# Mutating a nanobody against a bacterial pyridoxamine 5'-phosphate oxidase family protein

The nanobody covered a surface of strands, helices and connecting loops on its target, a bacterial pyridoxamine 5'-phosphate oxidase family protein. Aromatic side chains lay there among polar and charged ones.

Target sequence: MDTLKEFQKMMAEQTDLALATVGADGIPNVRVVNYYFNPENNVIYFATFKNNDKVKEIKQNQNVAFTTIPKKENEHIKAKGIAIKSKKSIFDLADCFCEKIPDYRETIEYGGKSLIVYEIHFKTATVVLDLSNIKTLKL

Starting nanobody: QLQLVESGGGLVQAGGSLRLSCTASGSVIRWGWFRQGPGKEREFVAYIYIDGISTYYADSVKGRFTISRDNAKNTLYLQMNSLKSEDTAVYYCAASKLPSISFQVWGKGTRVTVSS

A model of the two together, with the target as the first chain:
């Protein structure tokens, strides 16, 4: 198994991840977000509305964890890392998001001014192909 | 096909209130309002998640508008208070059957006119 190639394939094919954040109170929150993964820099991008709780929590504590949501069987990626506000707008990333998630086009067109983009940076990931093929990847 | 139908638009004086409704023909996860004023681009107003608690508002309406949903009636509401002339727009109901923020289904809109 080429763990890096399988990692990149799963990240490209899967469209959703469960993102965990922790605020100042130490209590975690979790929600599902759409994401785009750039294999050239190994960065996850997601957009969110600028007035929501995850934005406030990330400003206070940038530490995050995630698991991708499998599209088939047991395939998923788990990691811990940091979330930071991106210099890119959702309009800068529109083609990337819409190629992967066509239904995102109208969200960007009509709601894009209310969205901000976050980057998830992580150094290691757990790559699960199936119950017998579980590897740790260093990036 | 999931369908969304808005109602409750009309003419109202500045400082007044109006309640918009949107009925859905099936269950939705994210449900919200967008609006398009004369000569302007369509913009986000508010949305509410399936839990009936997680809400998000545009800065221009926060504190004046309240979004809510009645899952038993499959109905979304927008209570608009302290209305201003800049709130004049066609208001669109939009929904997603996915937990993400993408909206796949749109209503035809209901017109709100705020007179001075």

Every structure and every effect on binding was computed, not measured. Numbering runs sequentially along each chain and follows no antibody scheme. Each round was compared with the parent sequence, the best design at that point.

## Round 1: serine 102 to tyrosine, phenylalanine 103 to histidine

According to the prediction, this variant bound worse than the parent sequence. In the binder's CDR3 loop, Ser102 had rested against target Tyr104, and Phe103 against target Phe49. The variant could not be placed reliably, leaving added bulk and added polarity both possible causes.

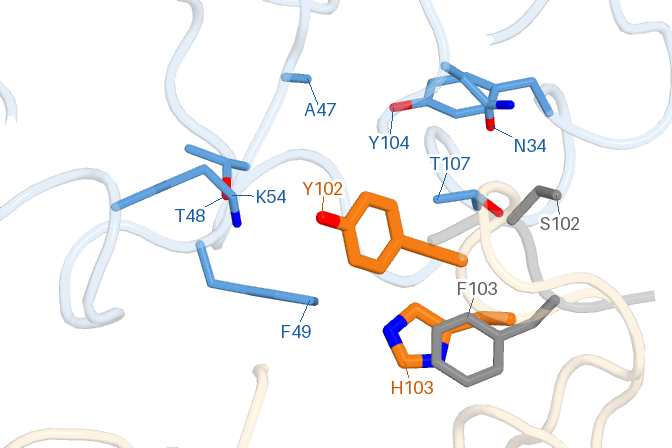
Serine 102 to tyrosine and phenylalanine 103 to histidine near target Phe49 and Tyr104, with old side chains gray, new ones orange and target residues blue. Each close-up shows one of several predicted models, with close polar atoms joined by dashes; some don't hold up in repeat predictions, and the text doesn't count them.

## Round 2: serine 100 to threonine, glutamine 104 to glycine

Per the model, these mutations probably left recognition intact. Thr100 kept serine's hydrogen bond to target Asn34 and added packing along Val32 to Asn34, while Gly104 gave up most contact with target Asp103. The parent sequence stayed.

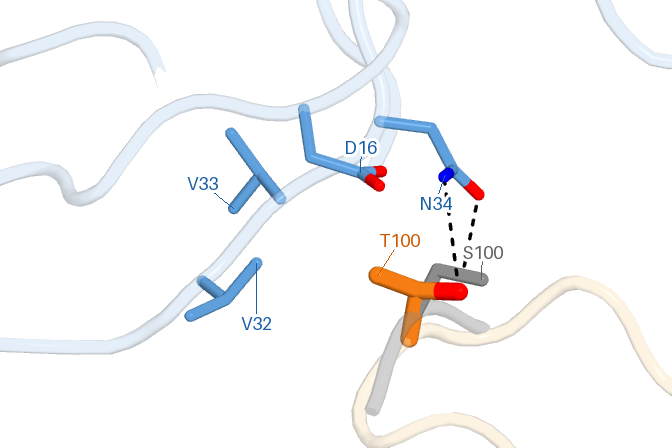
Serine 100 to threonine beside target Val32, Val33 and Asn34.

## Round 3: tyrosine 47 to methionine, glutamine 104 to serine

This pair made the nanobody a looser predicted partner. Framework Tyr47 had leaned on target Phe49, and Gln104 on target Asp103. No dependable structure emerged to show what replaced those contacts.

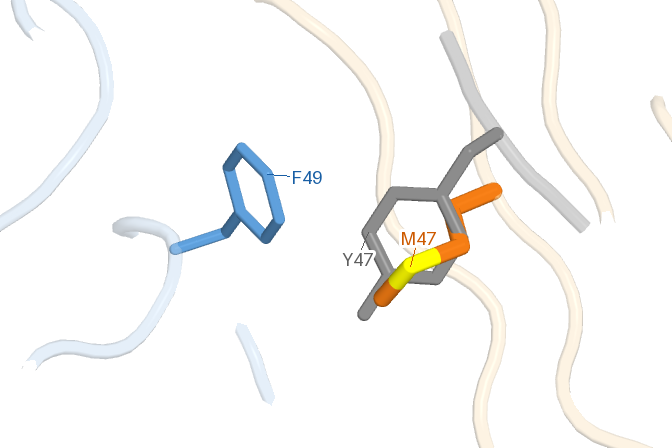
Tyrosine 47 to methionine beside target Phe49.

## Round 4: proline 99 to tyrosine

With tyrosine introduced, computed affinity held steady. Both residues lay against target Val32, suggesting that this CDR3 position had room for a larger ring. The mutation was not kept.

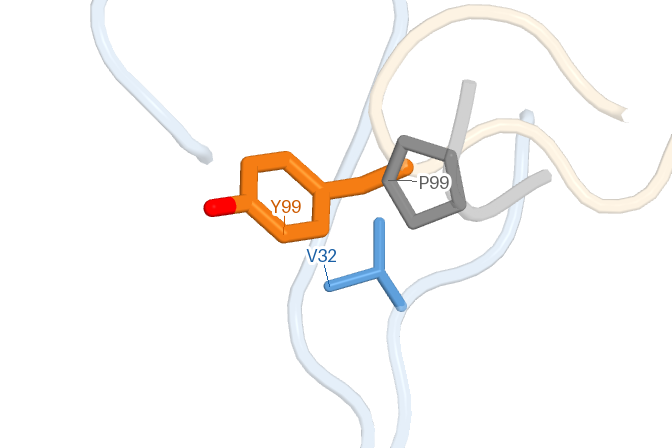
Proline 99 to tyrosine beside target Val32.

## Round 5: tyrosine 47 to phenylalanine

Against the parent sequence, the prediction came out worse, and the binding pose became uncertain. Phenylalanine retains the ring that met target Phe49, so the missing hydroxyl seemed to matter, although no target contact explained why.

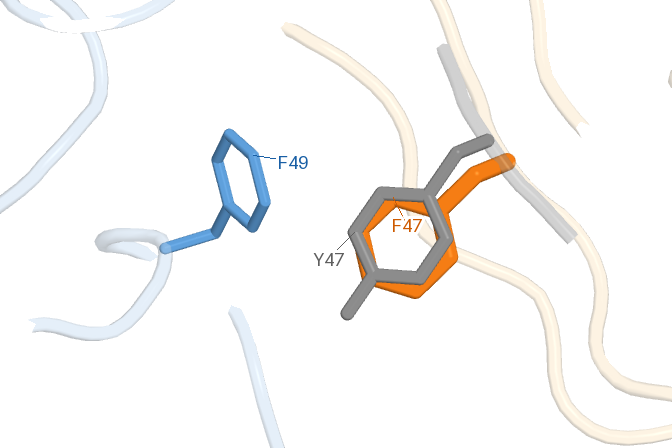
Tyrosine 47 to phenylalanine beside target Phe49.

## Round 6: serine 54 to glutamate, serine 102 to alanine

This variant was predicted to bind better and became the parent sequence. Ala102 touched target Asp103 as well as Tyr104, while position 54 in CDR2 had no steady partner before or after. Binder Tyr56 gained packing with target Phe49 and Lys50, and binder Asp59 lost its hydrogen bond to target Asn51. A methyl group may suit the Tyr104 ring, but neither mutation was tested alone.

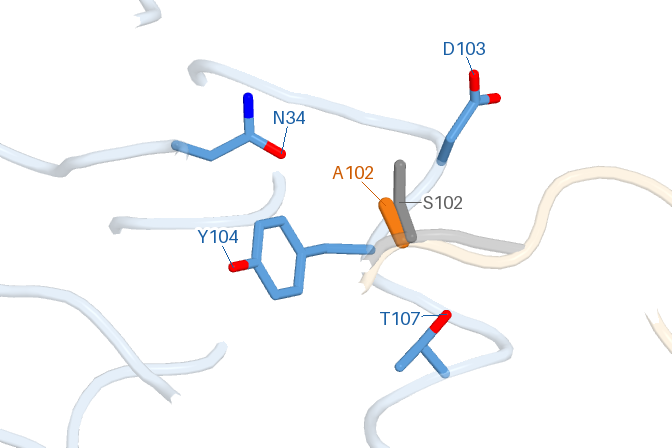
Serine 102 to alanine near target Asp103 and Tyr104.

## Round 7: tyrosine 56 to arginine, phenylalanine 103 to arginine

Per the model, the two arginines probably impaired recognition severely. Both original rings had touched target Phe49, and Tyr56 had hydrogen-bonded to the target backbone at Lys50. No credible pose remained, perhaps because charges were poorly accommodated around that nonpolar ring.

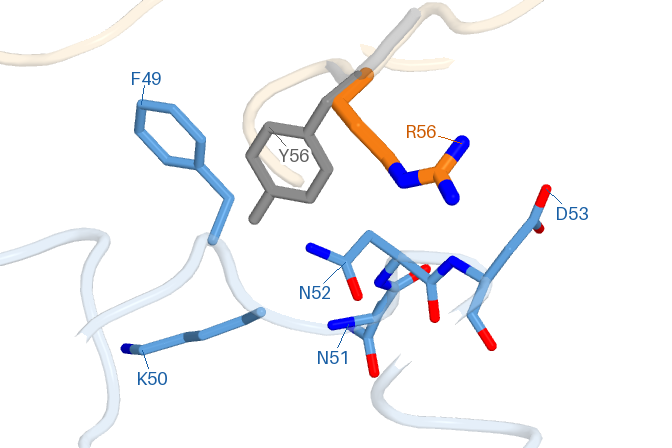
Tyrosine 56 to arginine near target Phe49, Lys50 and Asn51.

## Round 8: proline 99 to phenylalanine, alanine 102 to histidine, phenylalanine 103 to leucine

With these three, the nanobody was expected to be a far looser partner, and its placement was unresolved. The original residues had covered target Val32, Asp103, Tyr104 and Phe49. As in round 1, enlarging position 102 could not be separated from losing Phe103.

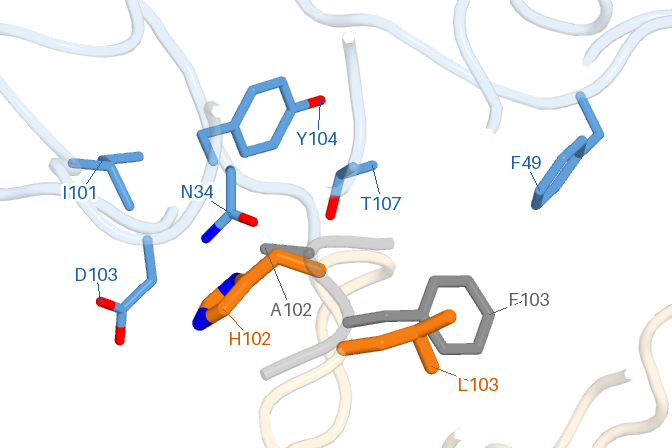
Alanine 102 to histidine and phenylalanine 103 to leucine near target Phe49, Asp103 and Tyr104.

## Round 9: tyrosine 47 to phenylalanine, isoleucine 101 to asparagine

With both introduced, modelled affinity fell. Ile101 had nestled among target Ala47, Phe49 and Tyr104, whereas Asn101 only grazed target Asn34. Binder positions 47 and 56 also lost target Phe49. An amide probably suited that hydrophobic patch poorly, though Phe47 had already hurt alone.

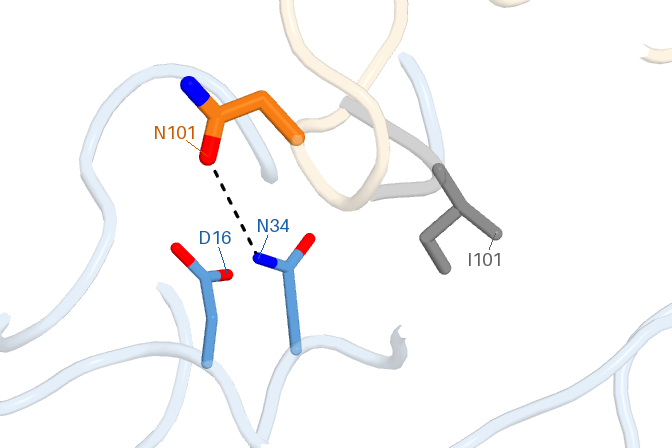
Isoleucine 101 to asparagine near target Asp16 and Asn34, with the old binder laid onto the new pose.

## Round 10: tyrosine 47 to valine, alanine 102 to glycine

The computed result was far worse than the parent sequence, with no trustworthy pose. Both side chains shrank, plausibly removing support from target Phe49 at position 47 and from target Asp103 and Tyr104 at position 102.

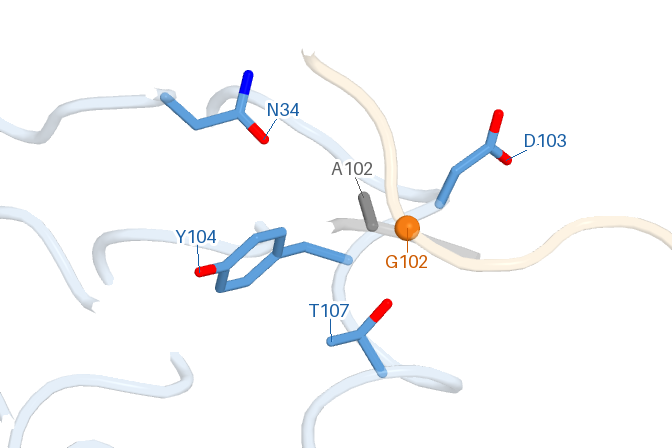
Alanine 102 to glycine near target Asp103 and Tyr104.

## Round 11: isoleucine 101 to leucine

According to the prediction, the leucine variant bound no differently, and it was set aside. It kept target Ala47, Phe49 and Tyr104, adding Leu115 and a backbone hydrogen bond to Thr107. The patch apparently accepted either aliphatic shape.

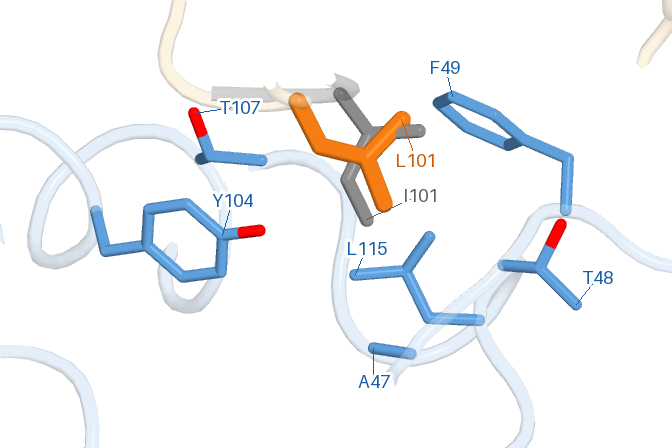
Isoleucine 101 to leucine among target Ala47, Phe49, Tyr104 and Leu115.

## Round 12: tyrosine 47 to leucine, proline 99 to methionine

Per the model, this pair probably impaired recognition. Leu47 still reached target Phe49, but Met99 only brushed target Val32. Binder Tyr56 lost its packing with target Phe49 and Lys50, and binder Glu54 approached target Asp53, a possibly repulsive pairing.

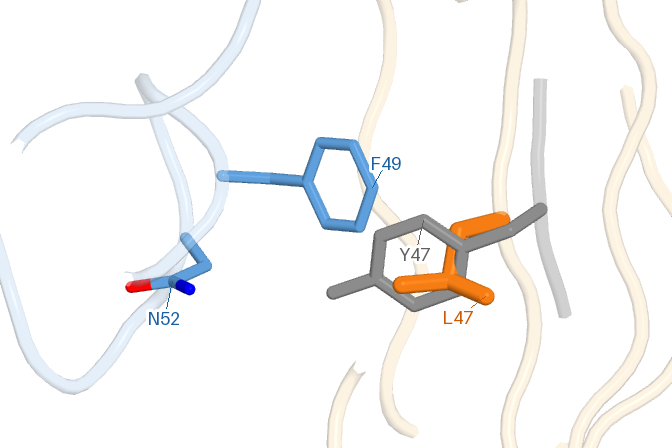
Tyrosine 47 to leucine near target Phe49 and Asn52.

## Round 13: phenylalanine 103 to tryptophan

Tryptophan made the nanobody a looser predicted partner. It preserved the contact with target Phe49 and the backbone hydrogen bond to target Thr107, and also pressed against that threonine. Binder Ile101 lost target Ala47, however, hinting that the larger ring shifted the loop.

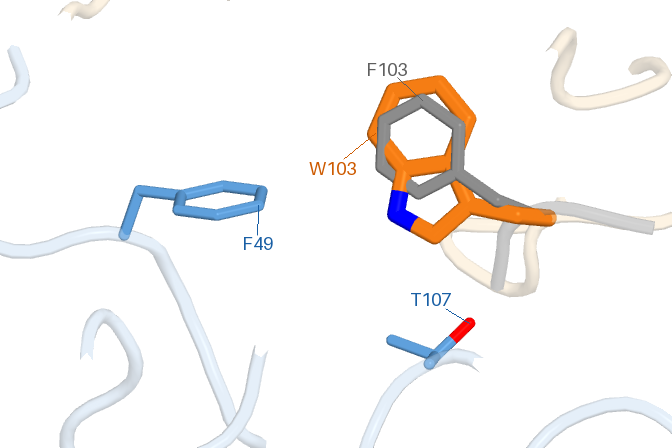
Phenylalanine 103 to tryptophan beside target Phe49 and Thr107.

## Round 14: tryptophan 31 to methionine, proline 99 to tyrosine, glutamine 104 to glycine

With all three introduced, predicted affinity rose, and they were carried forward. Position 31 made no lasting target contact in either form, Tyr99 stayed on target Val32, and Gly104 largely released target Asp103. These contacts did not explain the gain, and Tyr99 alone had been neutral earlier.

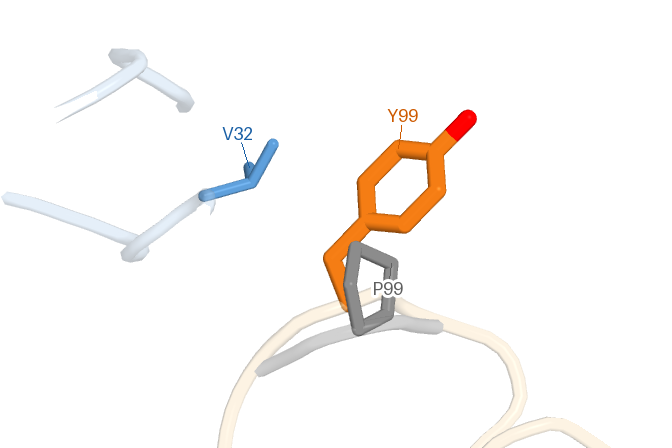
Proline 99 to tyrosine next to target Val32.

## Round 15: valine 28 to threonine, lysine 97 to arginine, serine 100 to glycine

The prediction was equivalent to that for the parent sequence, which stayed. Position 28 remained off the interface, and Arg97 lost lysine's faint contact with target Asp103. Gly100 gave up serine's hydrogen bond to target Asn34, suggesting that bond was dispensable or its loss was offset.

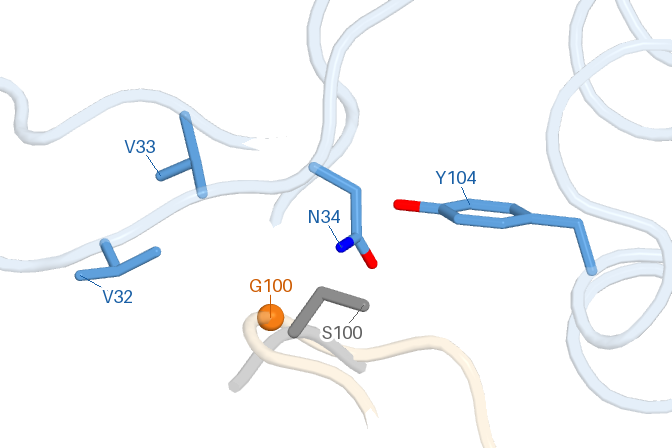
Serine 100 to glycine near target Val32 and Asn34.

## Round 16: arginine 30 to aspartate, serine 100 to glycine

This variant was predicted to bind better, and both mutations were kept. Neither residue at position 30 held the target, and Gly100 scarcely touched target Asn34. However, the backbones of binder Tyr99 and Ile101 now hydrogen-bonded to Asn34, and binder Glu54 formed a salt bridge with target Lys54. Glycine may have let the loop settle, though its effect was not separated from the charge reversal.

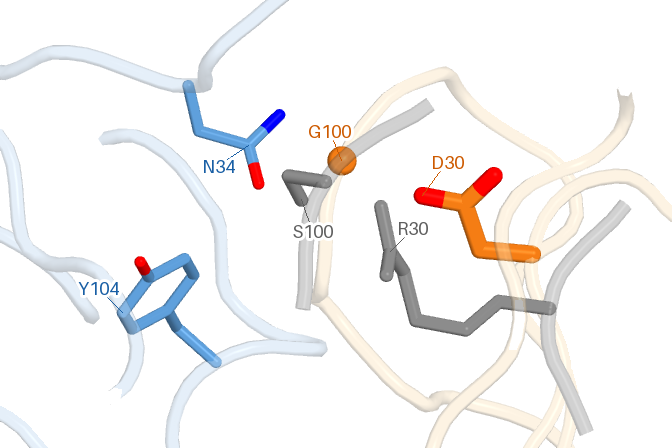
Serine 100 to glycine and arginine 30 to aspartate, with target Asn34 and Tyr104.

## Round 17: isoleucine 101 to leucine

Per the model, leucine again probably left recognition intact, and it was not adopted. It retained backbone hydrogen bonds to target Asn34 and Thr107 and packing against Phe49 and Tyr104. Losing the packing with target Thr107 and Leu115 carried no evident cost.

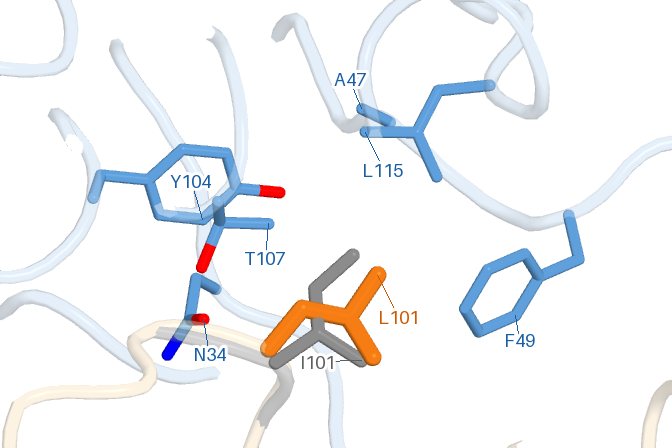
Isoleucine 101 to leucine among target Asn34, Phe49, Tyr104 and Thr107.

## Round 18: valine 28 to threonine

Threonine made the nanobody a tighter predicted partner and was kept. Neither residue at this CDR1 position steadily touched the target, so the effect was presumably indirect. Binder Lys97 gained a salt bridge with target Asp103, while binder Tyr56 lost its hydrogen bond to target Lys50.

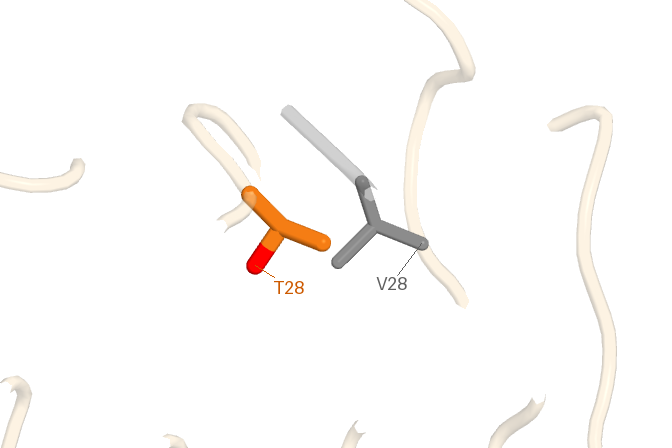
Valine 28 to threonine, with no target residue close enough to draw.

## What the predictions favored

Round 18 gave the best design, with far better predicted binding than the start and a confidently modelled interface. It carried Thr28, Asp30, Met31, Glu54, Tyr99, Gly100, Ala102 and Gly104.

Final nanobody: QLQLVESGGGLVQAGGSLRLSCTASGSTIDMGWFRQGPGKEREFVAYIYIDGIETYYADSVKGRFTISRDNAKNTLYLQMNSLKSEDTAVYYCAASKLYGIAFGVWGKGTRVTVSS

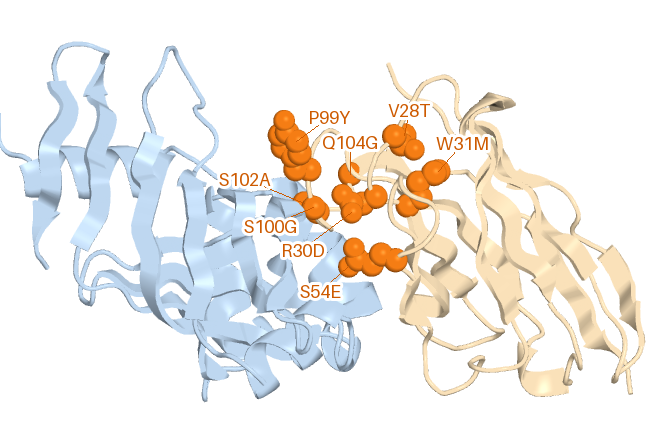
The final complex, with the target pale blue, the binder pale orange and side chains that differ from the start as orange spheres.

The predictions favored a hydrophobic center. Binder Phe44, Tyr47 and Tyr56 surrounded target Phe49, and isoleucine or leucine at 101 spanned target Phe49 and Tyr104. Binder Phe34, Arg42 and Trp106, never varied, covered target Tyr110.

They also favored a CDR3 whose backbone bonded to target Asn34 and Thr107, with small residues at 100, 102 and 104, phenylalanine at 103, and room for Tyr99 over target Asp16, Val32 and Ile69. Binder Glu54 and Lys97 complemented the charges of target Lys54 and Asp103.

The changes to avoid were replacements of binder Tyr47 or Phe103, since every such variant was predicted to bind worse, even with another aromatic. Asparagine at 101, arginine at 56, and glycine or a bulky ring at 102 also appeared disfavored, though each was tried only alongside one of those replacements.